# Substitutions at the interface of a minibinder and a phage tail assembly protein

The starting design was a helical minibinder of 85 residues, modelled against a phage tail assembly protein.

Target sequence: MGLAKELRARRKVEAREVNVPAWSDDDGPFKLYCRPITCYDLDRLQKKHPNFLSNTTIGAMVDLILMKALDESGDKIFAAADRIDLMGEETNVISDIANQMFAEIESVEALEGN

Starting design: SPLDAREVRELARDLEAELRIFFPRYVEAFRRVAARHLPGGEPFDEAVRQRFARKLAETAGLNTIQEEMILGRLREVARRRAARQ

Predicted structure:
């Protein structure tokens, strides 16, 4: 039993659940998963969206979702081709997903609290 | 120029509408902060926007990235209000 299997199981536990009520079915709200946003993720977003932090757009939030949304197995849910369909969603649905993803970034204050 | 009571109410309405689009989870926290911390008698300048974003982040438990993104929304509202004058 190798280290890679142990690390994959650990990665799955670290991904946080994001509930999407607008995409609910009979089993309840649609669920996707997201690991904490890293500096690498922000650098990639800022290359396409230089003002991502200072003046974000709904389109930039769609690109974050395309980049970070995982299924239960830890695999990406969306491909680049899905951008058009995500851009067709109501803005508050997109921003609510993105808001949940941003809440997983720990601040310096949170790390130093207590 | 300092905001009067009517202008504060209009600003609060404009800010809430913006946050319903970009940060819908935090609209209720915004209402609490706005009731006590939107500036009557002060201009809605950059220092006031930064202070308000900081207070909202403290109240809602937001991280520094979320605070920065909210500040960007406050700046956009300020830009649109300036364009109306």
């Amino acid at each position: 039993m190798g280290l890679a299997k142990e690390l994959r199981a650990r990665r799955k536990v670290e991904a946080r659940e994001v509930n999407v009520p607008a995409w609910s079915d009979d089993d309840g709200p649609f669920k996707l998963y997201c690991r904490p946003i890293t500096c690498y993720d922000l650098d990639r977003l800022q290359k396409k969206h230089p003002n991502f932090l200072s003046n974000t757009t709904i389109g930039a939030m769609v690109d974050l979702i395309l980049m970070k949304a995982l299924d239960e197995s830890g695999d990406k849910i969306f491909a680049a081709a899905d951008r058009i369909d995500l851009m067709g969603e109501e803005t508050n649905v997109i921003s609510d997903i993105a808001n949940q993803m941003f809440a997983e970034i720990e601040s310096v204050e949170a790390l130093e609290g207590n | 120029s300092p905001l009067d009571a009517r202008e504060v109410r209009e600003l609060a309405r404009d800010l809430e509408a913006e946050l319903r689009i970009f940060f819908p989870r935090y609209v209720e926290a915004f209402r609490r902060v706005a009731a006590r911390h939107l500036p009557g008698g002060e201009p809605f300048d950059e220092a006031v926007r930064q202070r308000f974003a900081r207070k909202l982040a403290e109240t809602a438990g937001l991280n520094t990235i979320q605070e920065e993104m909210i500040l960007g929304r406050l700046r956009e509202v300020a830009r649109r209000r300036a364009a109306r004058q």

The binder met the target with two regions. At the end of helix 1, its Phe22 rested against target Thr56, Thr57 and Ile58, while the backbones of its Ile21 and Phe22 hydrogen-bonded to target Ser95 and Asn99, respectively. In the following loop, binder Phe23, Pro24 and Arg25 lay along a target helix, with Arg25 forming a salt bridge to target Asp96.

The second region centered on helix 4, where binder Ile65, Gln66, Glu68 and Met69 covered a largely hydrophobic surface that included target Leu53, Phe102 and Ile105. Binder Asn63 and Arg73 flanked this patch with hydrogen bonds.

Every structure and outcome here was predicted by computer, not measured.

## Design 1

Changing binder glutamate 68 to tyrosine was predicted to be helpful. The glutamate, on helix 4, had touched target Leu53; the tyrosine kept that contact and extended to Ser54. Elsewhere, binder Ile21 came against target Ile58. An aromatic ring probably suited the neighboring leucine better than a charged carboxylate did. This design became the incumbent, the best so far and the basis for further substitutions.

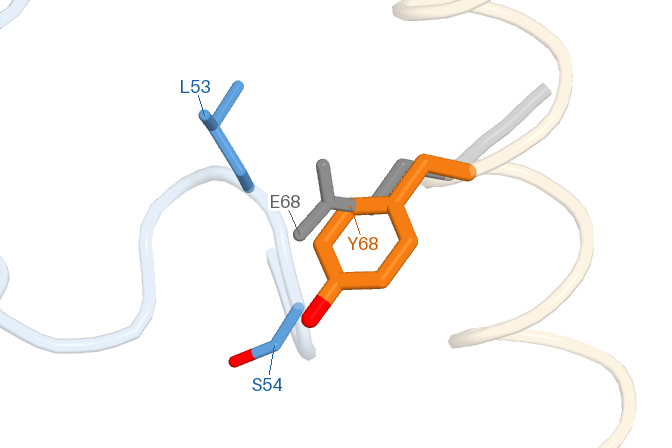
Glutamate 68 to tyrosine, with the old side chain in gray, the new one in orange, and target Leu53 and Ser54 in blue. Dashes in these pictures mark polar contacts in a single prediction; a bond that most other predictions lack is treated as absent in the text.

## Design 2

Substituting isoleucine 21 to methionine and glutamine 66 to lysine gave a far poorer predicted binder. Met21 preserved the backbone hydrogen bond to target Ser95 but lost Ile58, while Lys66 lay against target Phe102 as the glutamine had. Either the lost hydrophobic contact or a new charge beside a nonpolar surface could have been responsible. The incumbent stayed.

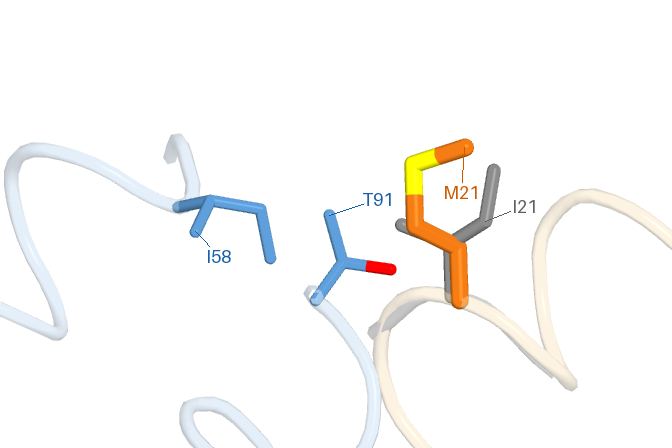
Isoleucine 21 to methionine, shown with target Ile58 and Thr91.

## Design 3

With arginine 20 to tyrosine and isoleucine 21 to tyrosine, both on helix 1, the design ranked far worse than the incumbent. Tyr20 hydrogen-bonded to target Asn92, which the arginine had only grazed. Tyr21 retained the backbone bond to target Ser95 but gave up Ile58. The ring may have fitted poorly where a compact, branched side chain had sat, although the pairing left the cause open.

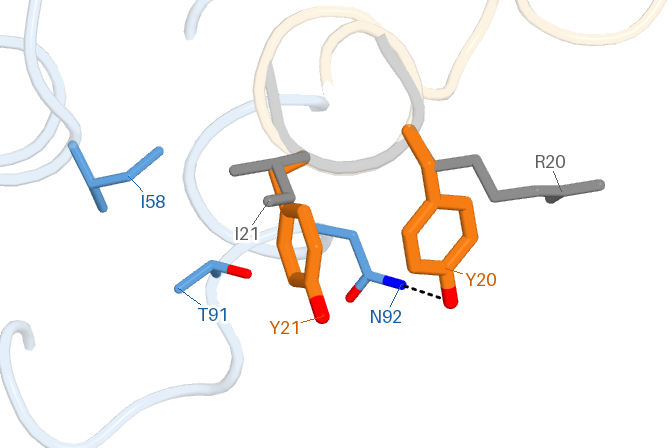
Isoleucine 21 to tyrosine and arginine 20 to tyrosine, with target Ile58, Thr91 and Asn92.

## Design 4

Isoleucine 21 to glutamate, together with tyrosine 68 to phenylalanine, made the modelled interface deteriorate sharply. Position 21 exchanged its contacts with target Ile58 and Ser95 for backbone hydrogen bonds to Thr91 and Asn92. Phe68, lacking the hydroxyl, still met target Leu53 but no longer Ser54. A carboxylate is generally a poor partner for isoleucine, though either substitution could have contributed.

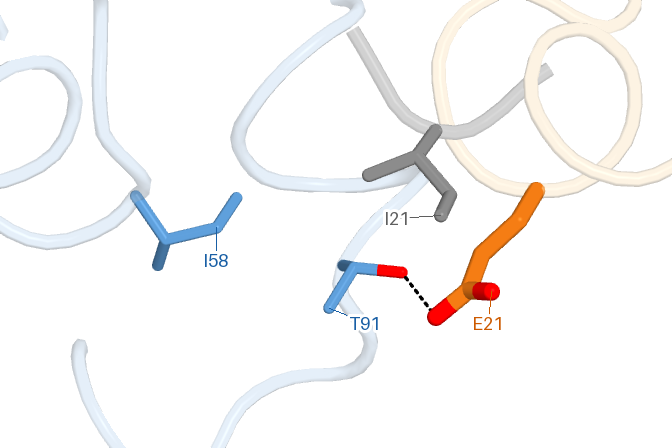
Isoleucine 21 to glutamate, near target Ile58 and Thr91.

## Design 5

Phenylalanine 23 to leucine, in the loop after helix 1, was predicted to be very harmful. In the incumbent the ring lay against target Asn99 and Phe102, whereas leucine only brushed Asn99. Binder Ile21 also lost target Ile58, binder Phe22 lost target Thr56, and binder Met69 lost target Phe52. Such scattered losses suggested that the substitution had altered how the whole binder sat.

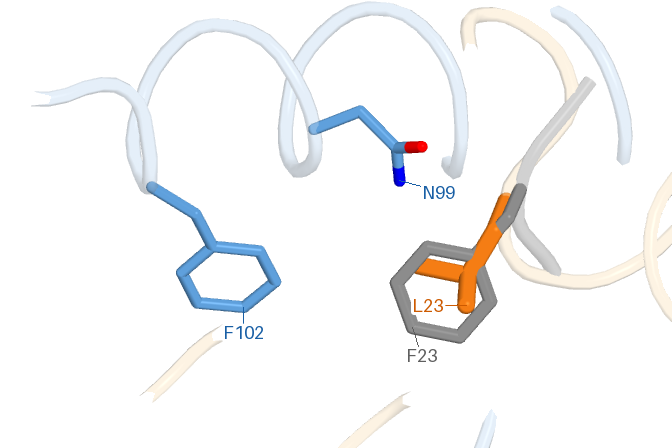
Phenylalanine 23 to leucine, with target Asn99 and Phe102.

## Design 6

Predicted affinity decreased on changing asparagine 63 to lysine. From the loop before helix 4, the asparagine had hydrogen-bonded to the backbone of target Phe102; the lysine instead leaned on target Glu104, without forming a salt bridge. A short amide positioned to meet the backbone was apparently worth more than a flexible positive side chain near an acidic one.

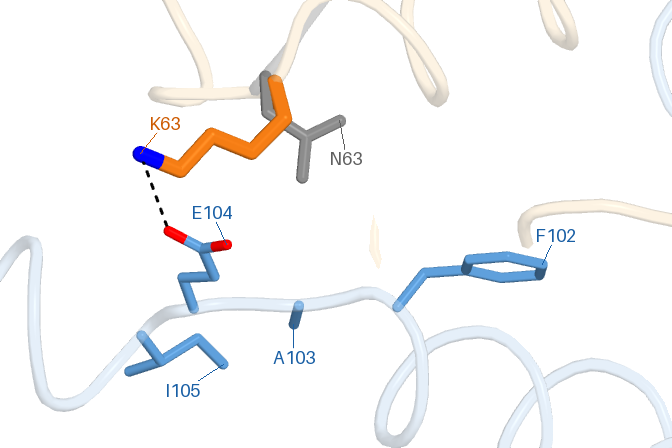
Asparagine 63 to lysine, alongside target Phe102, Ala103, Glu104 and Ile105.

## Design 7

The pairing of isoleucine 21 to lysine and phenylalanine 22 to isoleucine ranked far worse. The original residues had together covered target Thr56, Thr57 and Ile58, but the variant could not be placed reliably, so its contacts were unknown. Adding a charge and removing a ring plausibly disrupted this hydrophobic cluster, with neither effect isolated.

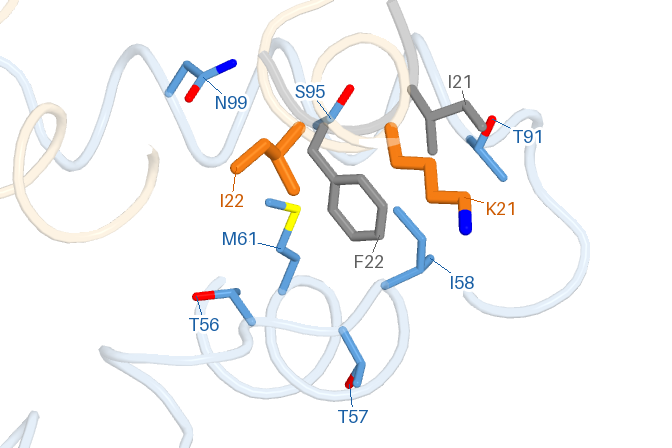
Phenylalanine 22 to isoleucine and isoleucine 21 to lysine, among target residues including Thr56, Thr57, Ile58 and Ser95.

## Design 8

The substitution of arginine 73 to leucine on helix 4 produced a poorer predicted binder. Arginine had hydrogen-bonded to target Asn55 and the backbone of Thr56. Leucine found no lasting partner, and binder Ile21 lost target Ile58 as well. This polar target loop seemed to call for a long side chain able to donate hydrogen bonds, which leucine cannot do.

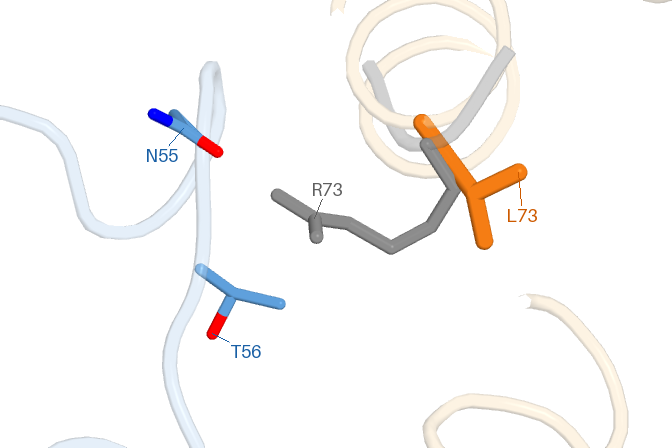
Arginine 73 to leucine, with target Asn55 and Thr56.

## Design 9

Changing proline 24 to glutamate was predicted to be harmful. The proline had rested on target Asp96; the glutamate hydrogen-bonded to target Asn92 instead, and binder Met69 parted from target Phe52. Proline restricts the backbone, so its removal may have loosened the binder's loop. Placing a negative charge near Asp96 could have added to the cost.

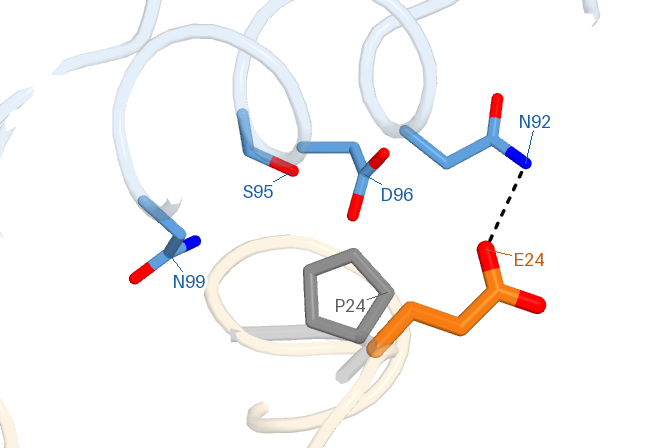
Proline 24 to glutamate, beside target Asn92, Ser95, Asp96 and Asn99.

## Design 10

Predicted affinity decreased steeply with phenylalanine 23 to arginine. Where the phenylalanine had met target Asn99 and Phe102, the variant offered no trustworthy arrangement to inspect. A long, charged side chain may have been hard to accommodate so close to the target's hydrophobic surface, but no contacts were available to confirm this.

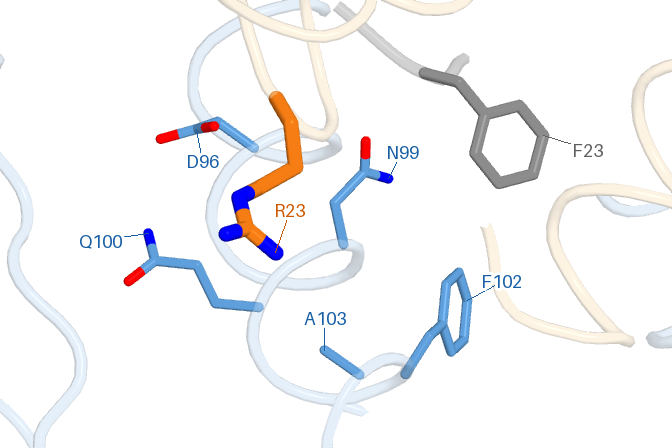
Phenylalanine 23 to arginine, laid onto the earlier design's pose, with target Asp96, Asn99, Gln100, Phe102 and Ala103.

## Design 11

The design carrying phenylalanine 23 to methionine ranked worse than the incumbent. Methionine maintained contact with target Asn99 but not Phe102, and binder Ile21 and Met69 lost target Ile58 and Phe52, respectively. Its flexible chain may have fitted more easily than branched leucine, which had fared worse still. Hydrophobicity alone was evidently not enough here.

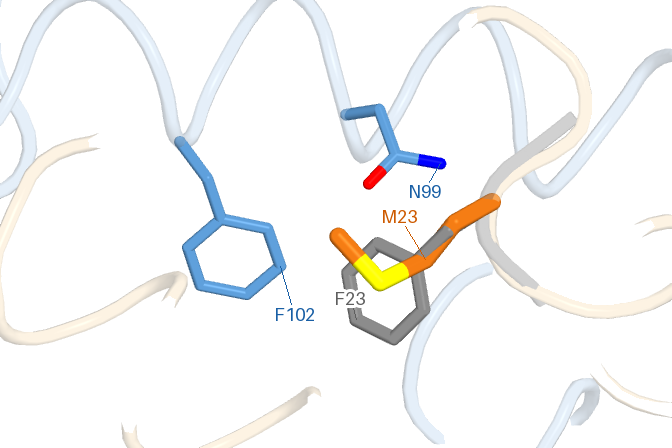
Phenylalanine 23 to methionine, near target Asn99 and Phe102.

## Design 12

With proline 24 to histidine, the modelled interface deteriorated. Position 24 moved its contact from target Asp96 to Asn92, while binder Phe22 gained target Met61. Two chemically different replacements had now both reached Asn92 and both ranked worse, suggesting that proline's shape or rigidity mattered more than the new contacts. Design 1 remained the incumbent.

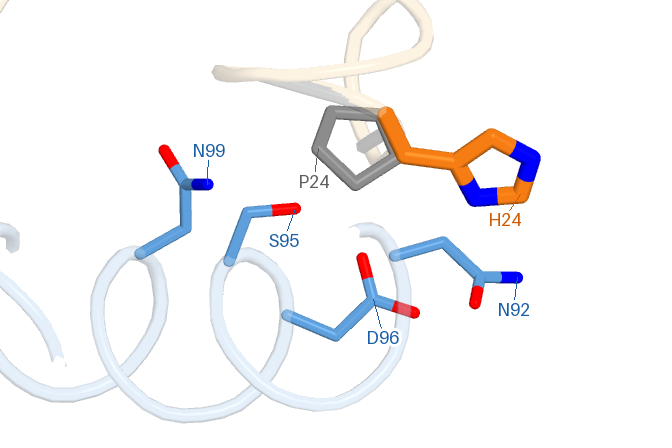
Proline 24 to histidine, with target Asn92, Ser95, Asp96 and Asn99.

## Design 13

Combining phenylalanine 23 to alanine with arginine 73 to lysine gave a better predicted binder. Ala23 gave up target Phe102 and only skimmed Ser95 and Asn99. Lys73 preserved the hydrogen bonds to target Asn55 and the Thr56 backbone, and also settled against Thr56. In addition, binder Gln66 reached target Ala103, and binder Glu76 hydrogen-bonded to target Asn55.

A very small residue at 23 may have let helix 4 sit more snugly, or lysine may have compensated for the missing ring. Neither substitution was tested alone, so the gain belonged to the pair. Both were carried forward with Tyr68 in the new incumbent.

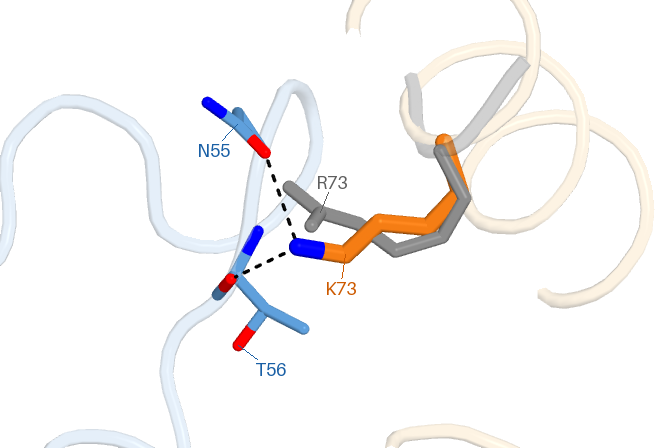
Arginine 73 to lysine, beside target Asn55 and Thr56.

## Design 14

Isoleucine 21 to asparagine plus isoleucine 65 to methionine ranked far worse than the new incumbent. The isoleucines had met target Ile58 and Ile105, respectively, and without them no dependable binding mode emerged. One hydrophobic side chain had become polar and the other more flexible, so either region of the interface could have suffered.

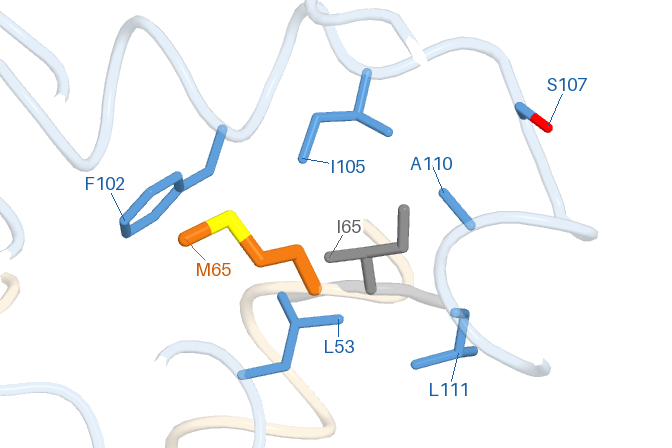
Isoleucine 65 to methionine, overlaid on the earlier design's pose, with target residues including Leu53, Phe102 and Ile105.

## Design 15

Substituting tyrosine 26 to isoleucine was predicted to be strongly harmful. In the incumbent this loop tyrosine lay against target Asn99, but the variant's position on the target was uncertain. A flat ring can cover an amide in a way that a short, branched side chain cannot, and it may also have supported the binder's loop.

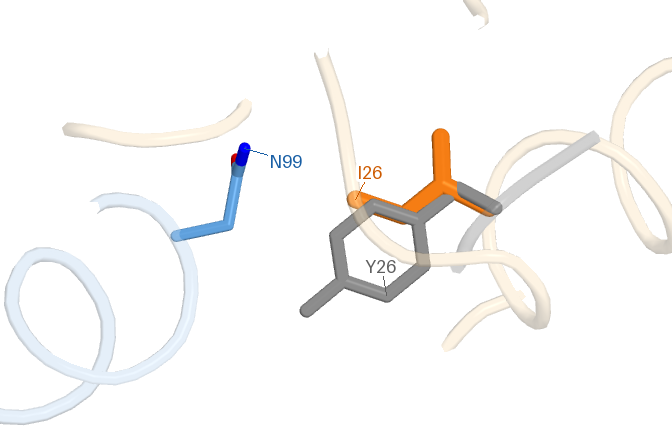
Tyrosine 26 to isoleucine, placed on the earlier design's pose, with target Asn99.

## Design 16

Made on its own, isoleucine 21 to tyrosine greatly decreased predicted affinity. Isoleucine had supplied the contact with target Ile58 and the backbone bond to Ser95; with tyrosine, the binder had no convincing placement. Unlike the paired substitutions, this one showed that a change at position 21 was sufficient for a large loss, perhaps because the ring was too bulky for the site.

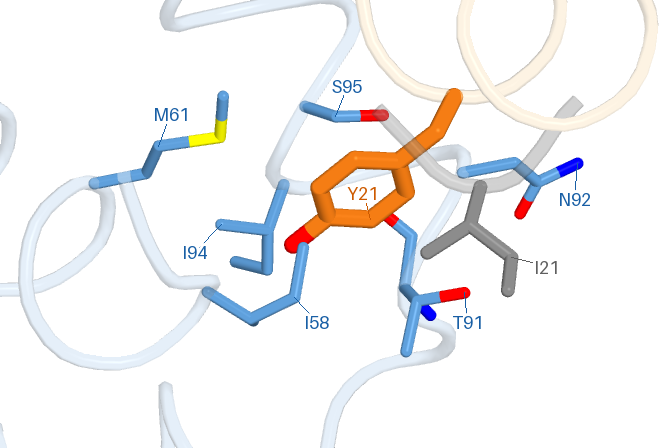
Isoleucine 21 to tyrosine, superimposed on the earlier design's pose, among target residues including Ile58, Met61, Ile94 and Ser95.

## Design 17

The modelled interface deteriorated severely with arginine 25 to asparagine and tyrosine 68 to phenylalanine. Arg25 had formed the salt bridge to target Asp96 and touched Gln100, while Tyr68 had covered target Leu53 and Ser54. The variant's contacts could not be assigned with confidence. Losing the charge pair was a plausible cause, but the missing hydroxyl could also have mattered.

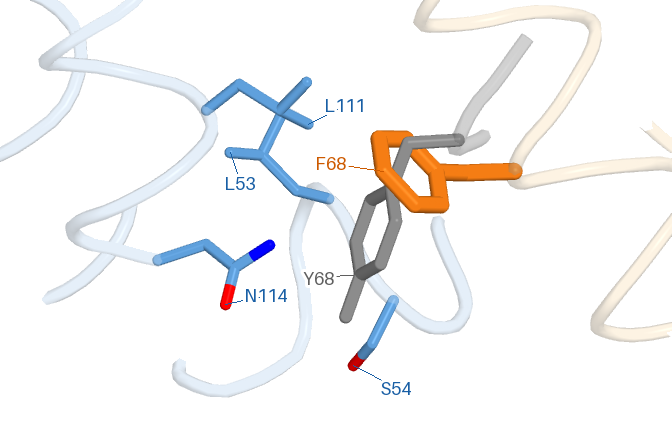
Tyrosine 68 to phenylalanine, laid onto the earlier design's pose, with target Leu53, Ser54, Leu111 and Asn114.

## Design 18

Changing phenylalanine 22 to leucine yielded a far poorer predicted binder. The ring had spanned target Thr56, Thr57 and Ile58, and the leucine variant found no well-defined seat. Although hydrophobic, leucine probably lacked the breadth to cover that stretch, a reading consistent with the isoleucine tried in design 7.

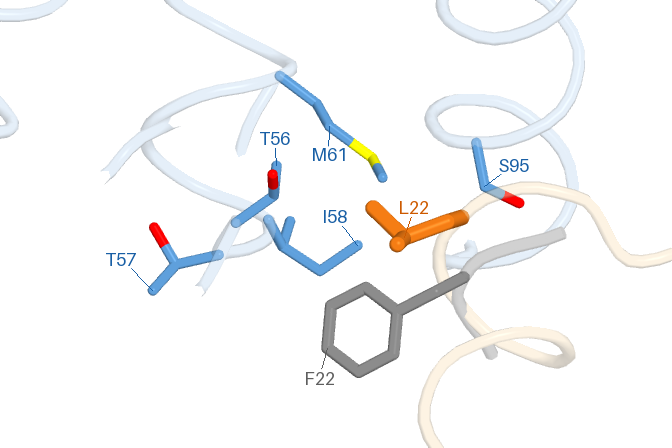
Phenylalanine 22 to leucine, with target Thr56, Thr57, Ile58, Met61 and Ser95.

## Design 19

Tyrosine 26 to asparagine ranked far worse than the incumbent. The ring that had rested on target Asn99 was gone, and the modelled complex was too uncertain to reveal new contacts. With both a polar and an aliphatic replacement faring badly, the tyrosine's size or aromatic shape appeared to be important.

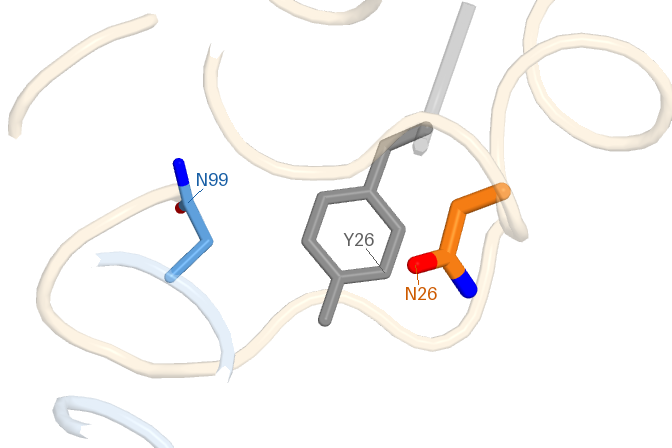
Tyrosine 26 to asparagine, overlaid on the earlier design's pose, near target Asn99.

## The best design and what the target favored

Design 13 was the best overall, ranking better than the start with a confidently modelled interface. It carried glutamate 68 to tyrosine, phenylalanine 23 to alanine and arginine 73 to lysine.

Final design: SPLDAREVRELARDLEAELRIFAPRYVEAFRRVAARHLPGGEPFDEAVRQRFARKLAETAGLNTIQEYMILGKLREVARRRAARQ

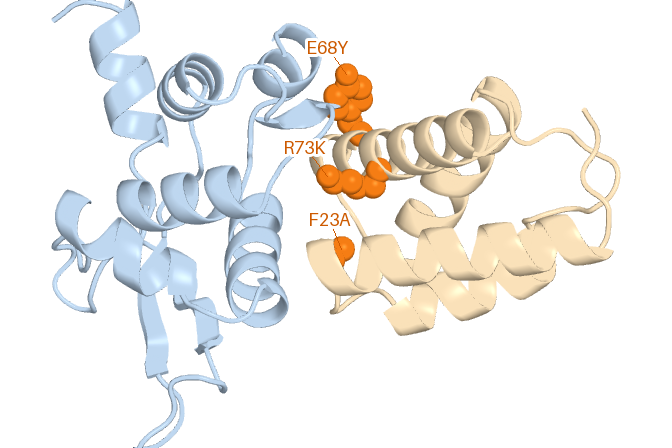
The whole final complex, with the target in pale blue, the binder in pale orange and the side chains that differ from the start as orange spheres.

Around the end of helix 1, the predictions favored a branched hydrophobic Ile21 against target Ile58, an aromatic Phe22 across target Thr56 to Ile58, a rigid Pro24, and the Tyr26 ring against target Asn99. Single substitutions supported each of these choices. The positive Arg25 opposite target Asp96 also looked worth keeping, though it was changed only in a pair.

In and around helix 4, they favored tyrosine at 68 over target Leu53 and Ser54, a short amide at 63 for the target backbone, and a long hydrogen-bond donor at 73 for target Asn55 and Thr56. Binder Ile65 and Met69 supplied hydrophobic cover without being tested individually. Position 23 followed no simple size rule: alanine was favored alongside Lys73, while leucine, methionine and arginine each ranked below phenylalanine.

The changes to avoid, by these predictions, were a bulky ring at 21, loss of the rings at 22 and 26, replacement of Pro24, lysine at 63 and a nonpolar side chain at 73. Reaching for target Asn92 at the expense of existing contacts did not rescue any design.